The target was a resolvase/invertase-type recombinase catalytic domain-containing protein from Bacillaceae.

Target sequence: MAFKKLPYKKALVVDVNGNLGHVSDLTEEFSIDIYSVFEIEDEEYKEVRRNIGLTLNFRELLSENDVDVIVVNSISDFSNFEQLFSLVHFFTFIKFNIVFANERIDTGKKQSLFEVLQYVQSSFSKAG

Starting binder sequence: MKRRRRRRYDYDLTEEEIKDMKKSLKEMKMFYDLLQEKAKSSGNPEERKQLREMLEVAKEYIDDYEEILEEIEEEQ

Predicted complex (target, then binder):
């Protein structure tokens, strides 16, 4: 799947396993500035899940820095579904779109968390 | 020492934030139901195992959100 254009200007990059080649290709192609690179560790998803207040504070931080998209290298970089589910849920809940650079998937093309989860689950199963 | 309160929630949620949590919970339940149907209809044992693992993940989020929302209602 190819993007014709992307409306995003500034990204938070989420680094799953150190592979960022597709992130570099995407952000260069569409002139997306990188605000920061955020590394996910196994225990962080549990804290996010249980602490809605911290989740909402993070939304404010990103908005204050003009971040308008989350970029992830590839669905195939995830070794387990829980990390992928946690990432999708967290950012969708705080109303940020996620672009998976390798698969060229933009969650902003879906209308609801359910549709995002369905789409991502199907792609994870195929990559897996 | 034993702690009676298992969760601390110092952050007052607005009515809109509570509404968003309830909507997220409903959609996670729809996703859970979808995965259950896929698992029941799959003839592939490896696919069923993968779907069951995904169901466990979704269930944990659903349970956590139900617990949080229940606590919010009890504190109202």
């Amino acid at each position: 799947m190819a993007f014709k254009k992307l409306p995003y200007k500034k990204a938070l990059v989420v680094d799953v396993n150190g592979n960022l080649g597709h992130v570099s290709d995407l952000t260069e192609e569409f002139s997306i500035d990188i605000y920061s690179v955020f590394e996910i560790e196994d225990e962080e998803y549990k804290e996010v899940r249980r602490n809605i207040g911290l989740t909402l504070n993070f939304r404010e931080l990103l908005s204050e820095n003009d971040v308008d998209v989350i970029v992830v290298n590839s669905i195939s970089d995830f070794s387990n579904f829980e990390q992928l589910f946690s990432l999708v849920h967290f950012f969708t809940f705080i109303k940020f779109n996620i672009v998976f650079a390798n698969e060229r998937i933009d969650t902003g093309k879906k209308q609801s968390l359910f549709e995002v989860l369905q789409y991502v689950q199907s792609s994870f199963s195929k990559a897996g | 020492m034993k702690r009676r309160r298992r969760r601390r929630y110092d952050y007052d949620l607005t009515e809109e934030e509570i509404k968003d949590m309830k909507k997220s919970l409903k959609e996670m339940k729809m996703f859970y139901d979808l995965l259950q149907e896929k698992a029941k209809s799959s003839g592939n044992p490896e696919e069923r195992k993968q779907l069951r693992e995904m169901l466990e993940v979704a269930k944990e989020y659903i349970d956590d959100y139900e617990e949080i929302l229940e606590e919010i209602e009890e504190e109202q």

All structures and effects described here came from a structural model and were not verified by experiment.

The first step changed the binder by Asp20Val+Phe31Met. Asp20 had touched the target's Phe93 and formed a salt bridge with Lys95, while Phe31 lay among the target's Phe81, Phe85, Phe114, Leu117, Gln118 and Gln121. Predicted binding was far weaker, and the model could not place the binder reliably. Losing the charge pair, the ring in that aromatic pocket, or both may have been responsible.

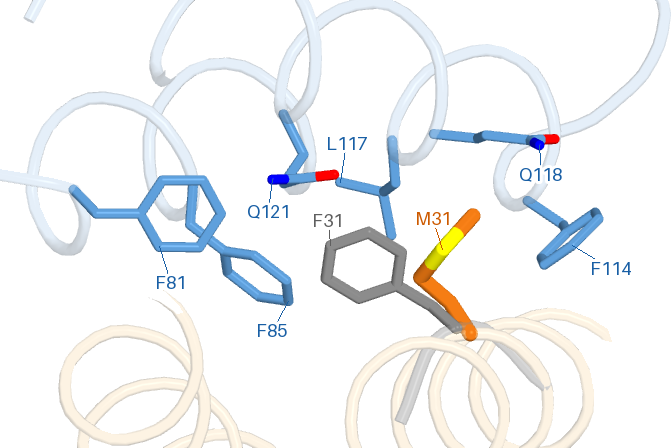
Phe31Met, laid onto the earlier pose, near target Phe81, Phe85 and Phe114, with the old side chain gray, the new one orange and target residues blue. Here and below, any dashes link polar atoms that lie close in one sampled model; the text follows the consensus of the predictions, so the two can differ.

Leu35Met+Tyr61Leu came next. Leu35 had rested on the target's Gln121, and Tyr61 on its Arg49, Phe85, Ser86 and His89, with a hydrogen bond to Ser86. Computed binding went down sharply. Met35 still reached Gln121, but Leu61 kept only Arg49 and His89, and the binder's Met28 also lost target Phe85. Poorer coverage of Phe85 may have contributed.

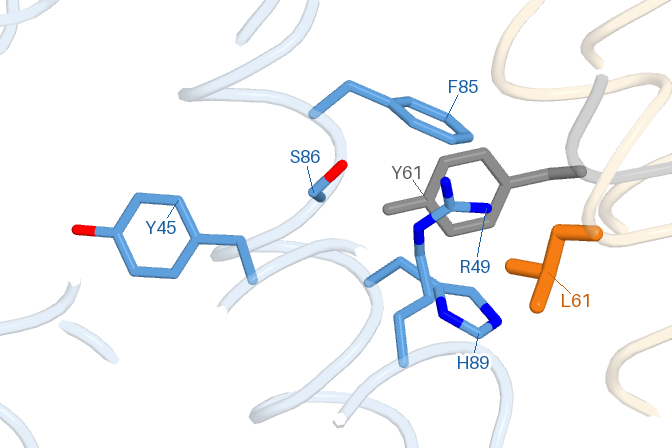
Tyr61Leu beside target Arg49, Phe85, Ser86 and His89.

In Glu27Asp+Leu34Phe, both mutations lay on the first helix. Glu27 had hydrogen-bonded to the target's Ser112 and the backbone of Leu113 and Phe114, and Leu34 had touched Phe114 and Gln118. The pair was predicted to be helpful and became the best design so far. Asp27 retained only the hydrogen bond to Leu113, though it still lay against Leu113 and Phe114. Phe34 kept the leucine's partners, perhaps covering them better with its ring, but neither mutation was tested alone.

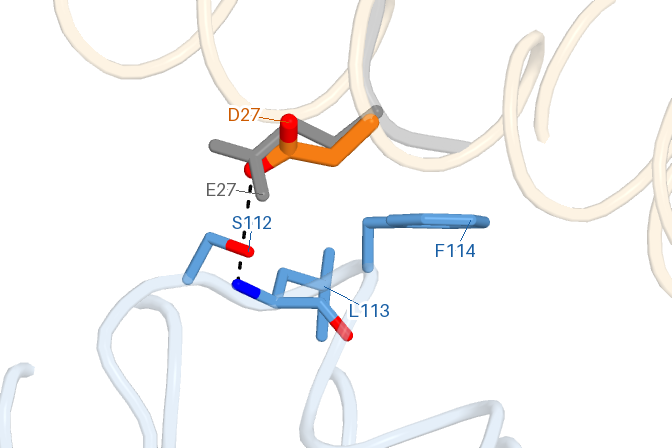
Glu27Asp beside target Ser112, Leu113 and Phe114.

On that new background, Phe31Met+Tyr61Glu replaced two rings, one in the target's aromatic pocket and one spanning its Arg49, Phe85, Ser86 and His89. The change was predicted to be very harmful. Met31 lost Phe81, Gln118 and Gln121, and Glu61 touched only Phe85. A flexible methionine probably filled the pocket less well than a broad ring.

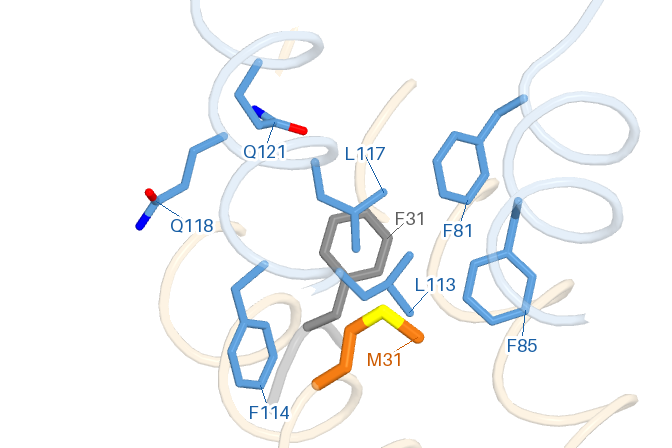
Phe31Met among target Phe81, Phe85, Phe114, Leu117 and Gln121.

Val57His+Tyr61Trp altered the second helix, where Val57 had touched the target's Glu82 and Phe85 and Tyr61 had hydrogen-bonded to Ser86. Predicted binding was weaker. His57 gained a hydrogen bond to Glu82 but left Phe85, as did the binder's Met28. Trp61 kept the tyrosine's neighbors without its hydrogen bond. Two larger side chains may have disturbed the fit around Phe85.

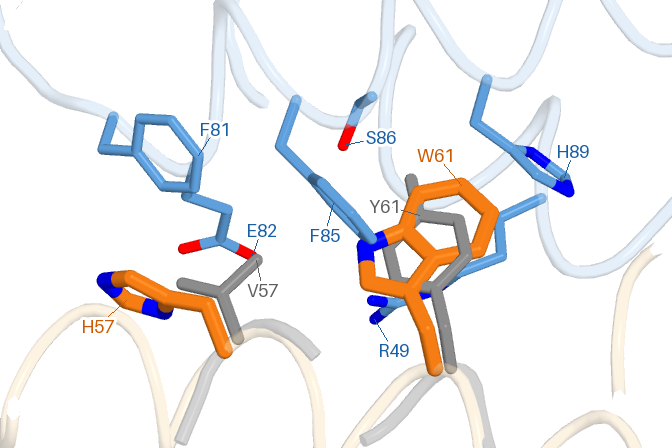
Val57His+Tyr61Trp near target Arg49, Glu82, Phe85, Ser86 and His89.

The next step was Ser24Leu+Leu35Lys. Ser24 had only grazed the target's Phe93 and Leu113, and Leu35 had leaned on Gln121. Computed binding hardly moved. Leu24 settled against Phe93 and Leu113, and Lys35 hydrogen-bonded to Gln118 and Gln121. Losses may have offset these gains, since the binder's Phe34, Lys38 and Met54 each gave up a contact.

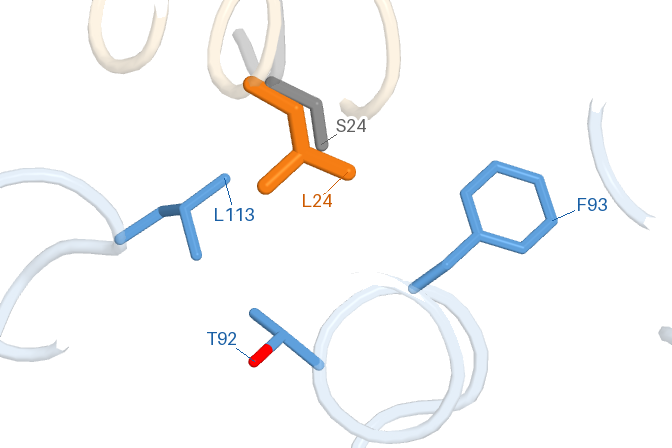
Ser24Leu beside target Thr92, Phe93 and Leu113.

Asp27Met+Leu35Gln exchanged the aspartate bonded to the backbone of target Leu113 and the leucine on Gln121. Predicted binding was much weaker, with no dependable placement of the binder. Methionine's side chain could not have accepted a backbone hydrogen bond as well as a carboxylate, a plausible cause, though Gln35 may have contributed.

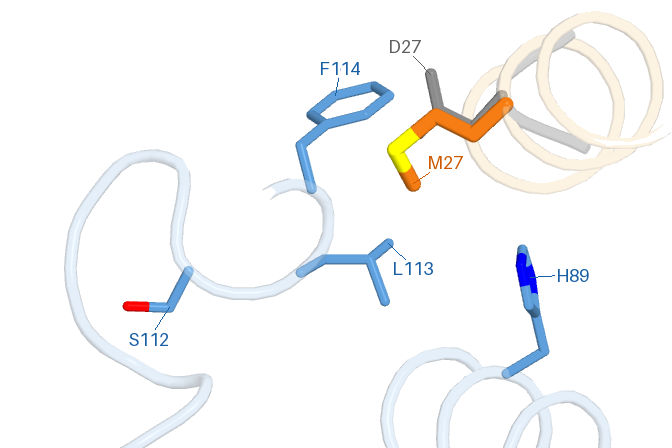
Asp27Met near target His89, Ser112, Leu113 and Phe114.

Leu13Gln+Asp64Asn involved a loop leucine that brushed the target's Ile52 and Leu56 and an aspartate in faint contact with Arg49 and Arg50. The pair was predicted to be harmless but no help. Neither new residue held a steady contact, and the old ones had probably contributed little.

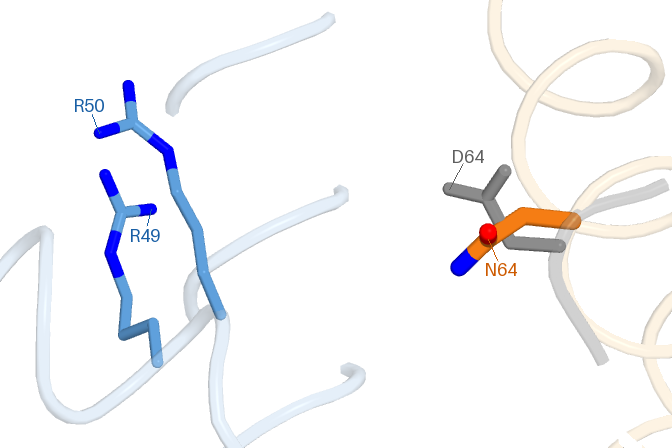
Asp64Asn near target Arg49 and Arg50.

Phe31Tyr+Glu60Arg followed. Phe31 had occupied the aromatic pocket, and Glu60 had formed a salt bridge with the target's Arg49 while lying near its like-charged Glu82. Computed binding went down. Tyr31 kept all the pocket partners, but the binder's Leu35 and Lys38 lost target Gln121. Arg60 paired with Glu82 and now faced the positive Arg49, trading one repulsion for another. Either that reversal or a hydroxyl in a largely nonpolar pocket could have been the cost.

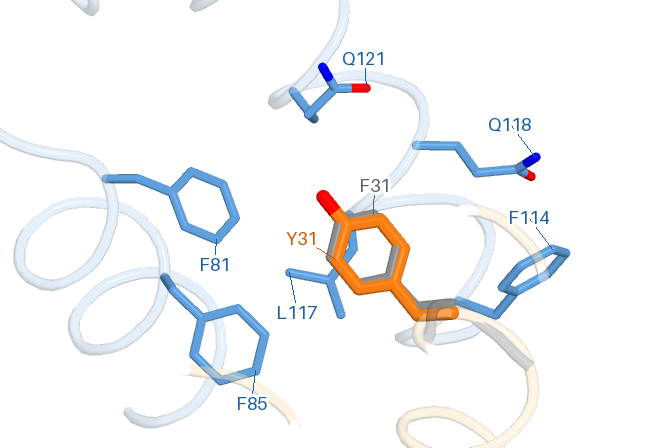
Phe31Tyr among target Phe81, Phe85, Phe114, Leu117, Gln118 and Gln121.

Leu35Ala+Lys38Arg changed two residues that met the target's Gln121, the leucine by packing and the lysine by a hydrogen bond. This was predicted to be harmful. Ala35 no longer made steady contact and Arg38 scarcely reached Gln121, suggesting that the hold on this glutamine mattered.

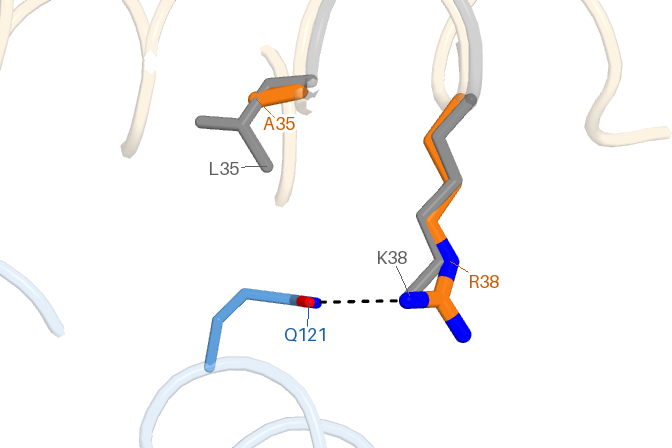
Leu35Ala+Lys38Arg beside target Gln121.

In Arg4Gln+Tyr61Phe, the arginine had had no lasting target contact, while the tyrosine's hydroxyl had bonded to target Ser86. Predicted binding was about the same. Gln4 also stayed clear, and Phe61 covered Arg49, Phe85, Ser86 and His89 as before, so the hydrogen bond appeared dispensable.

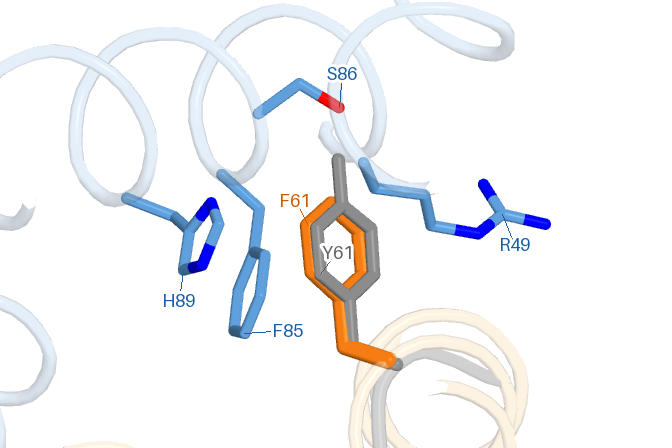
Tyr61Phe against target Arg49, Phe85, Ser86 and His89.

Met28Ala+Tyr61His replaced two residues that had both lain on the target's Phe85. Computed binding fell. Ala28 lost steady contact, while His61 kept Phe85 and hydrogen-bonded to Arg49 and Ser86 but lost His89. The polar contacts apparently did not make up for reduced packing.

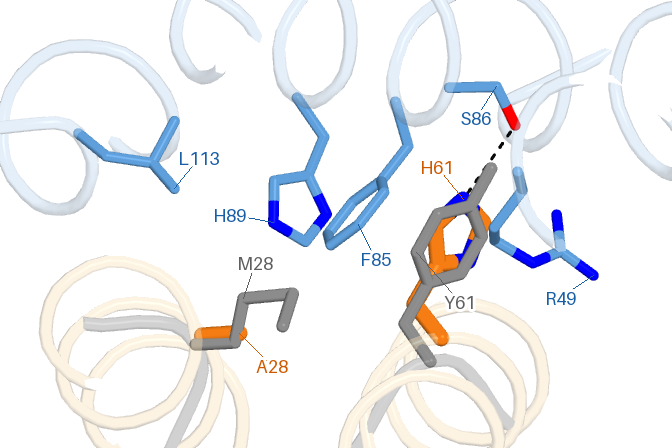
Met28Ala+Tyr61His near target Arg49, Phe85, Ser86 and His89.

Next was Glu17Ile+Met21Ala. Glu17 had touched the target's Leu56, and Met21 its Ile52 and Phe93. The step was predicted to be neutral. Ile17 stayed on Leu56, whereas Ala21 only skimmed Phe93. The binder's Asp20 picked up Phe93, which, along with a more hydrophobic residue 17, may have compensated.

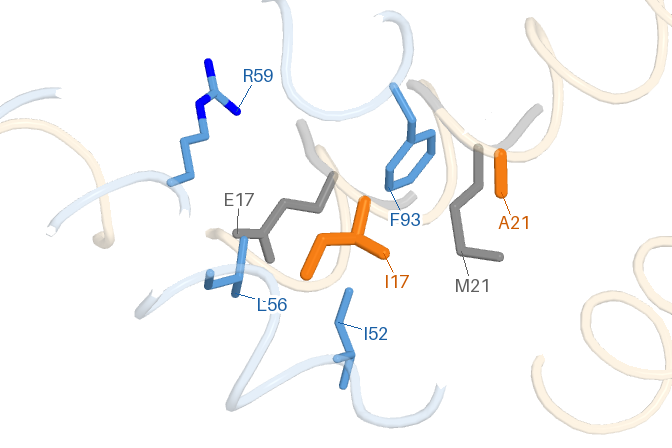
Glu17Ile+Met21Ala near target Ile52, Leu56, Arg59 and Phe93.

Arg6Tyr+Tyr61Glu combined a loop position lacking steady target contact with the ring spanning target Arg49, Phe85, Ser86 and His89. Computed binding stayed level. Tyr6 made no lasting contact, while Glu61 touched Phe85 and hydrogen-bonded to His89. A ring at 61 was therefore not essential, which pointed to Phe31Met as the likelier problem in the earlier Phe31Met+Tyr61Glu pair.

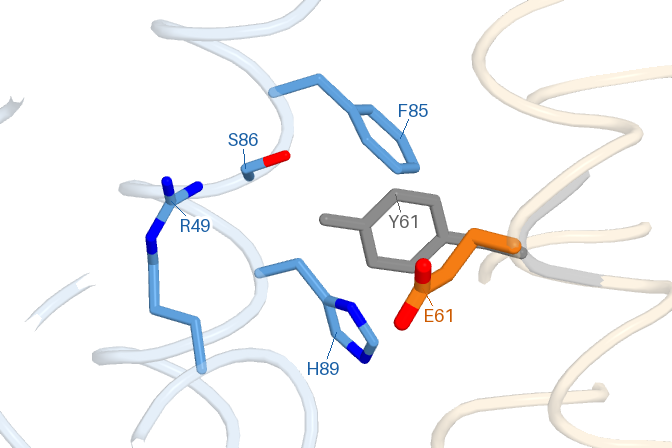
Tyr61Glu beside target Arg49, Phe85, Ser86 and His89.

With Glu17Gln+Met54Leu, the residues replaced were the glutamate on target Leu56 and a methionine reaching Phe81, Gln121 and Phe124. Predicted binding was far weaker. Gln17 kept Leu56, but Leu54 held only Phe81, and the binder's Met28 and Tyr65 lost a contact with Phe85 and a hydrogen bond to His89, respectively. Since position 17 had tolerated isoleucine, the shorter, branched Leu54 was the likelier cause.

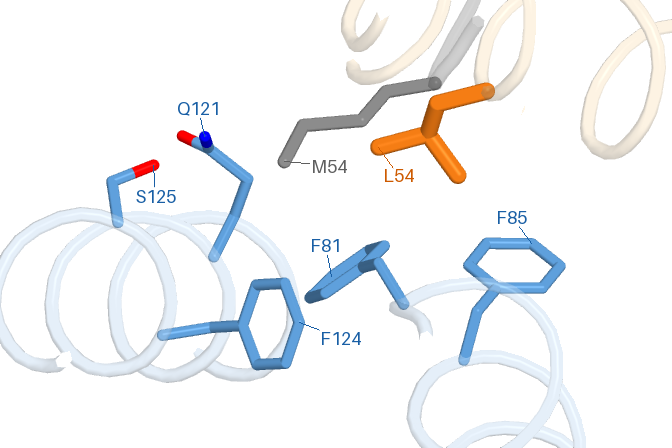
Met54Leu near target Phe81, Gln121 and Phe124.

Ser24Arg+Phe34Trp enlarged the serine that barely met target Phe93 and Leu113 and the ring lying on Phe114 and Gln118. Computed binding went up, making this the best design so far. Arg24 packed against Thr92, Phe93 and Leu113 and hydrogen-bonded to Thr92 and the backbone of His89 and Thr92. Trp34 extended to Gln121. Both plausibly used spare room, though their separate shares were unknown.

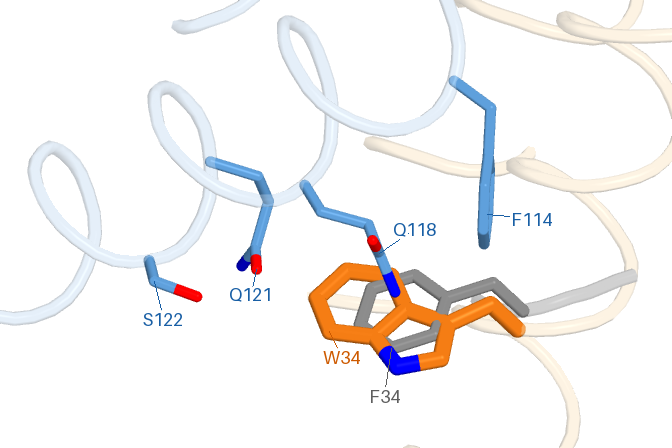
Phe34Trp beside target Phe114, Gln118, Gln121 and Ser122.

From that design, Trp34Tyr+Tyr61His changed the tryptophan on target Phe114, Gln118 and Gln121 and the tyrosine bonded to Ser86. The pair was predicted to be harmful. Tyr34 fell short of Gln121, and the binder's Met21 lost target Ile52. His61 kept the tyrosine's partners and added a hydrogen bond to His89, so its contacts did not explain the drop. The smaller ring at 34 may have mattered, although both designs with His61 fared worse.

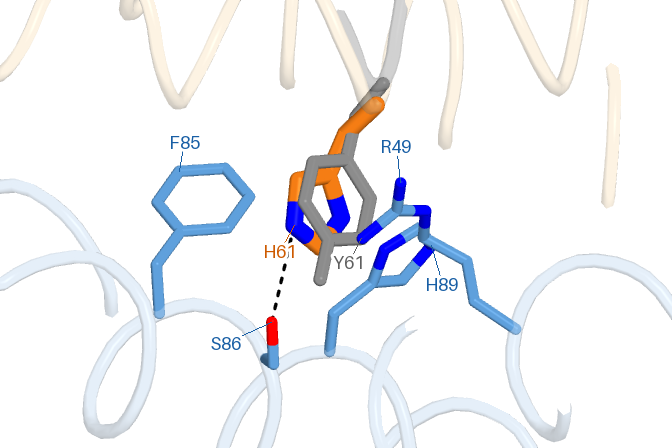
Tyr61His against target Arg49, Phe85, Ser86 and His89.

In Met30Arg+Tyr61Phe, Met30 had lain on the target's Phe114 and Tyr61 had again bonded to Ser86. Predicted binding was essentially unchanged. Arg30 still touched Phe114, probably through its aliphatic stem, and Phe61 once more preserved the packing without the hydrogen bond.

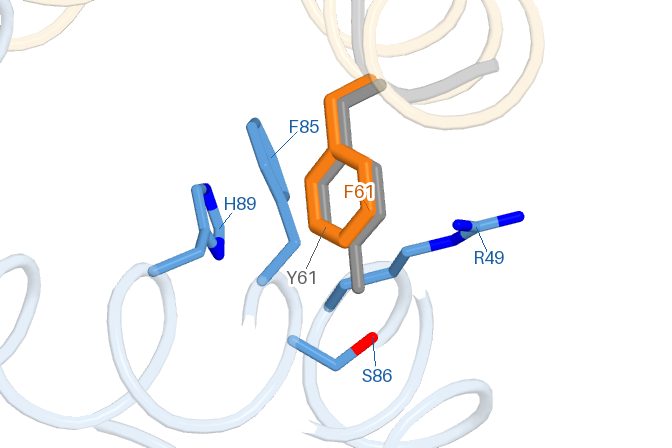
Tyr61Phe beside target Arg49, Phe85, Ser86 and His89.

The best design overall was the one made by Ser24Arg+Phe34Trp, which differed from the start by Ser24Arg+Glu27Asp+Leu34Trp. Its predicted binding was stronger than the start's, and its interface was modelled with confidence.

Final binder sequence: MKRRRRRRYDYDLTEEEIKDMKKRLKDMKMFYDWLQEKAKSSGNPEERKQLREMLEVAKEYIDDYEEILEEIEEEQ

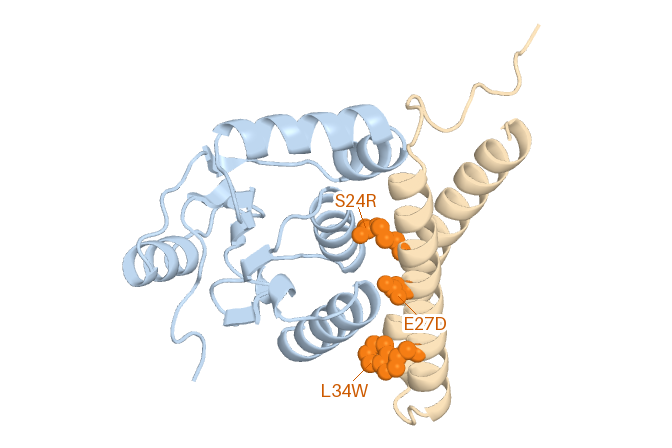
The whole final complex, target pale blue and binder pale orange, with side chains that differ from the start as orange spheres.

With every mutation tested in a pair, single positions could be judged only by inference. The predictions favored a hydrophobic center, with binder Phe31 in the pocket around target Phe81, Phe85 and Phe114, the long Met54 reaching Phe124, and Met28 and Val57 left intact. Around it, they favored a large aromatic at 34, side chains at 35 and 38 able to reach target Gln121, a carboxylate at 27 for the backbone of target Leu113, and arginine at 24 bonding near target Thr92. At 61, tyrosine or phenylalanine was the most dependable choice, although glutamate was tolerated once. Binder positions 4, 6, 13, 21, 30 and 64 accepted the changes tried.

The predictions argued against designs that replaced Phe31, shortened Met28 or Met54, removed the acid at 27, loosened the hold on target Gln121, or put leucine, histidine or tryptophan at 61. Added hydrogen bonds did not reliably help when packing was lost nearby.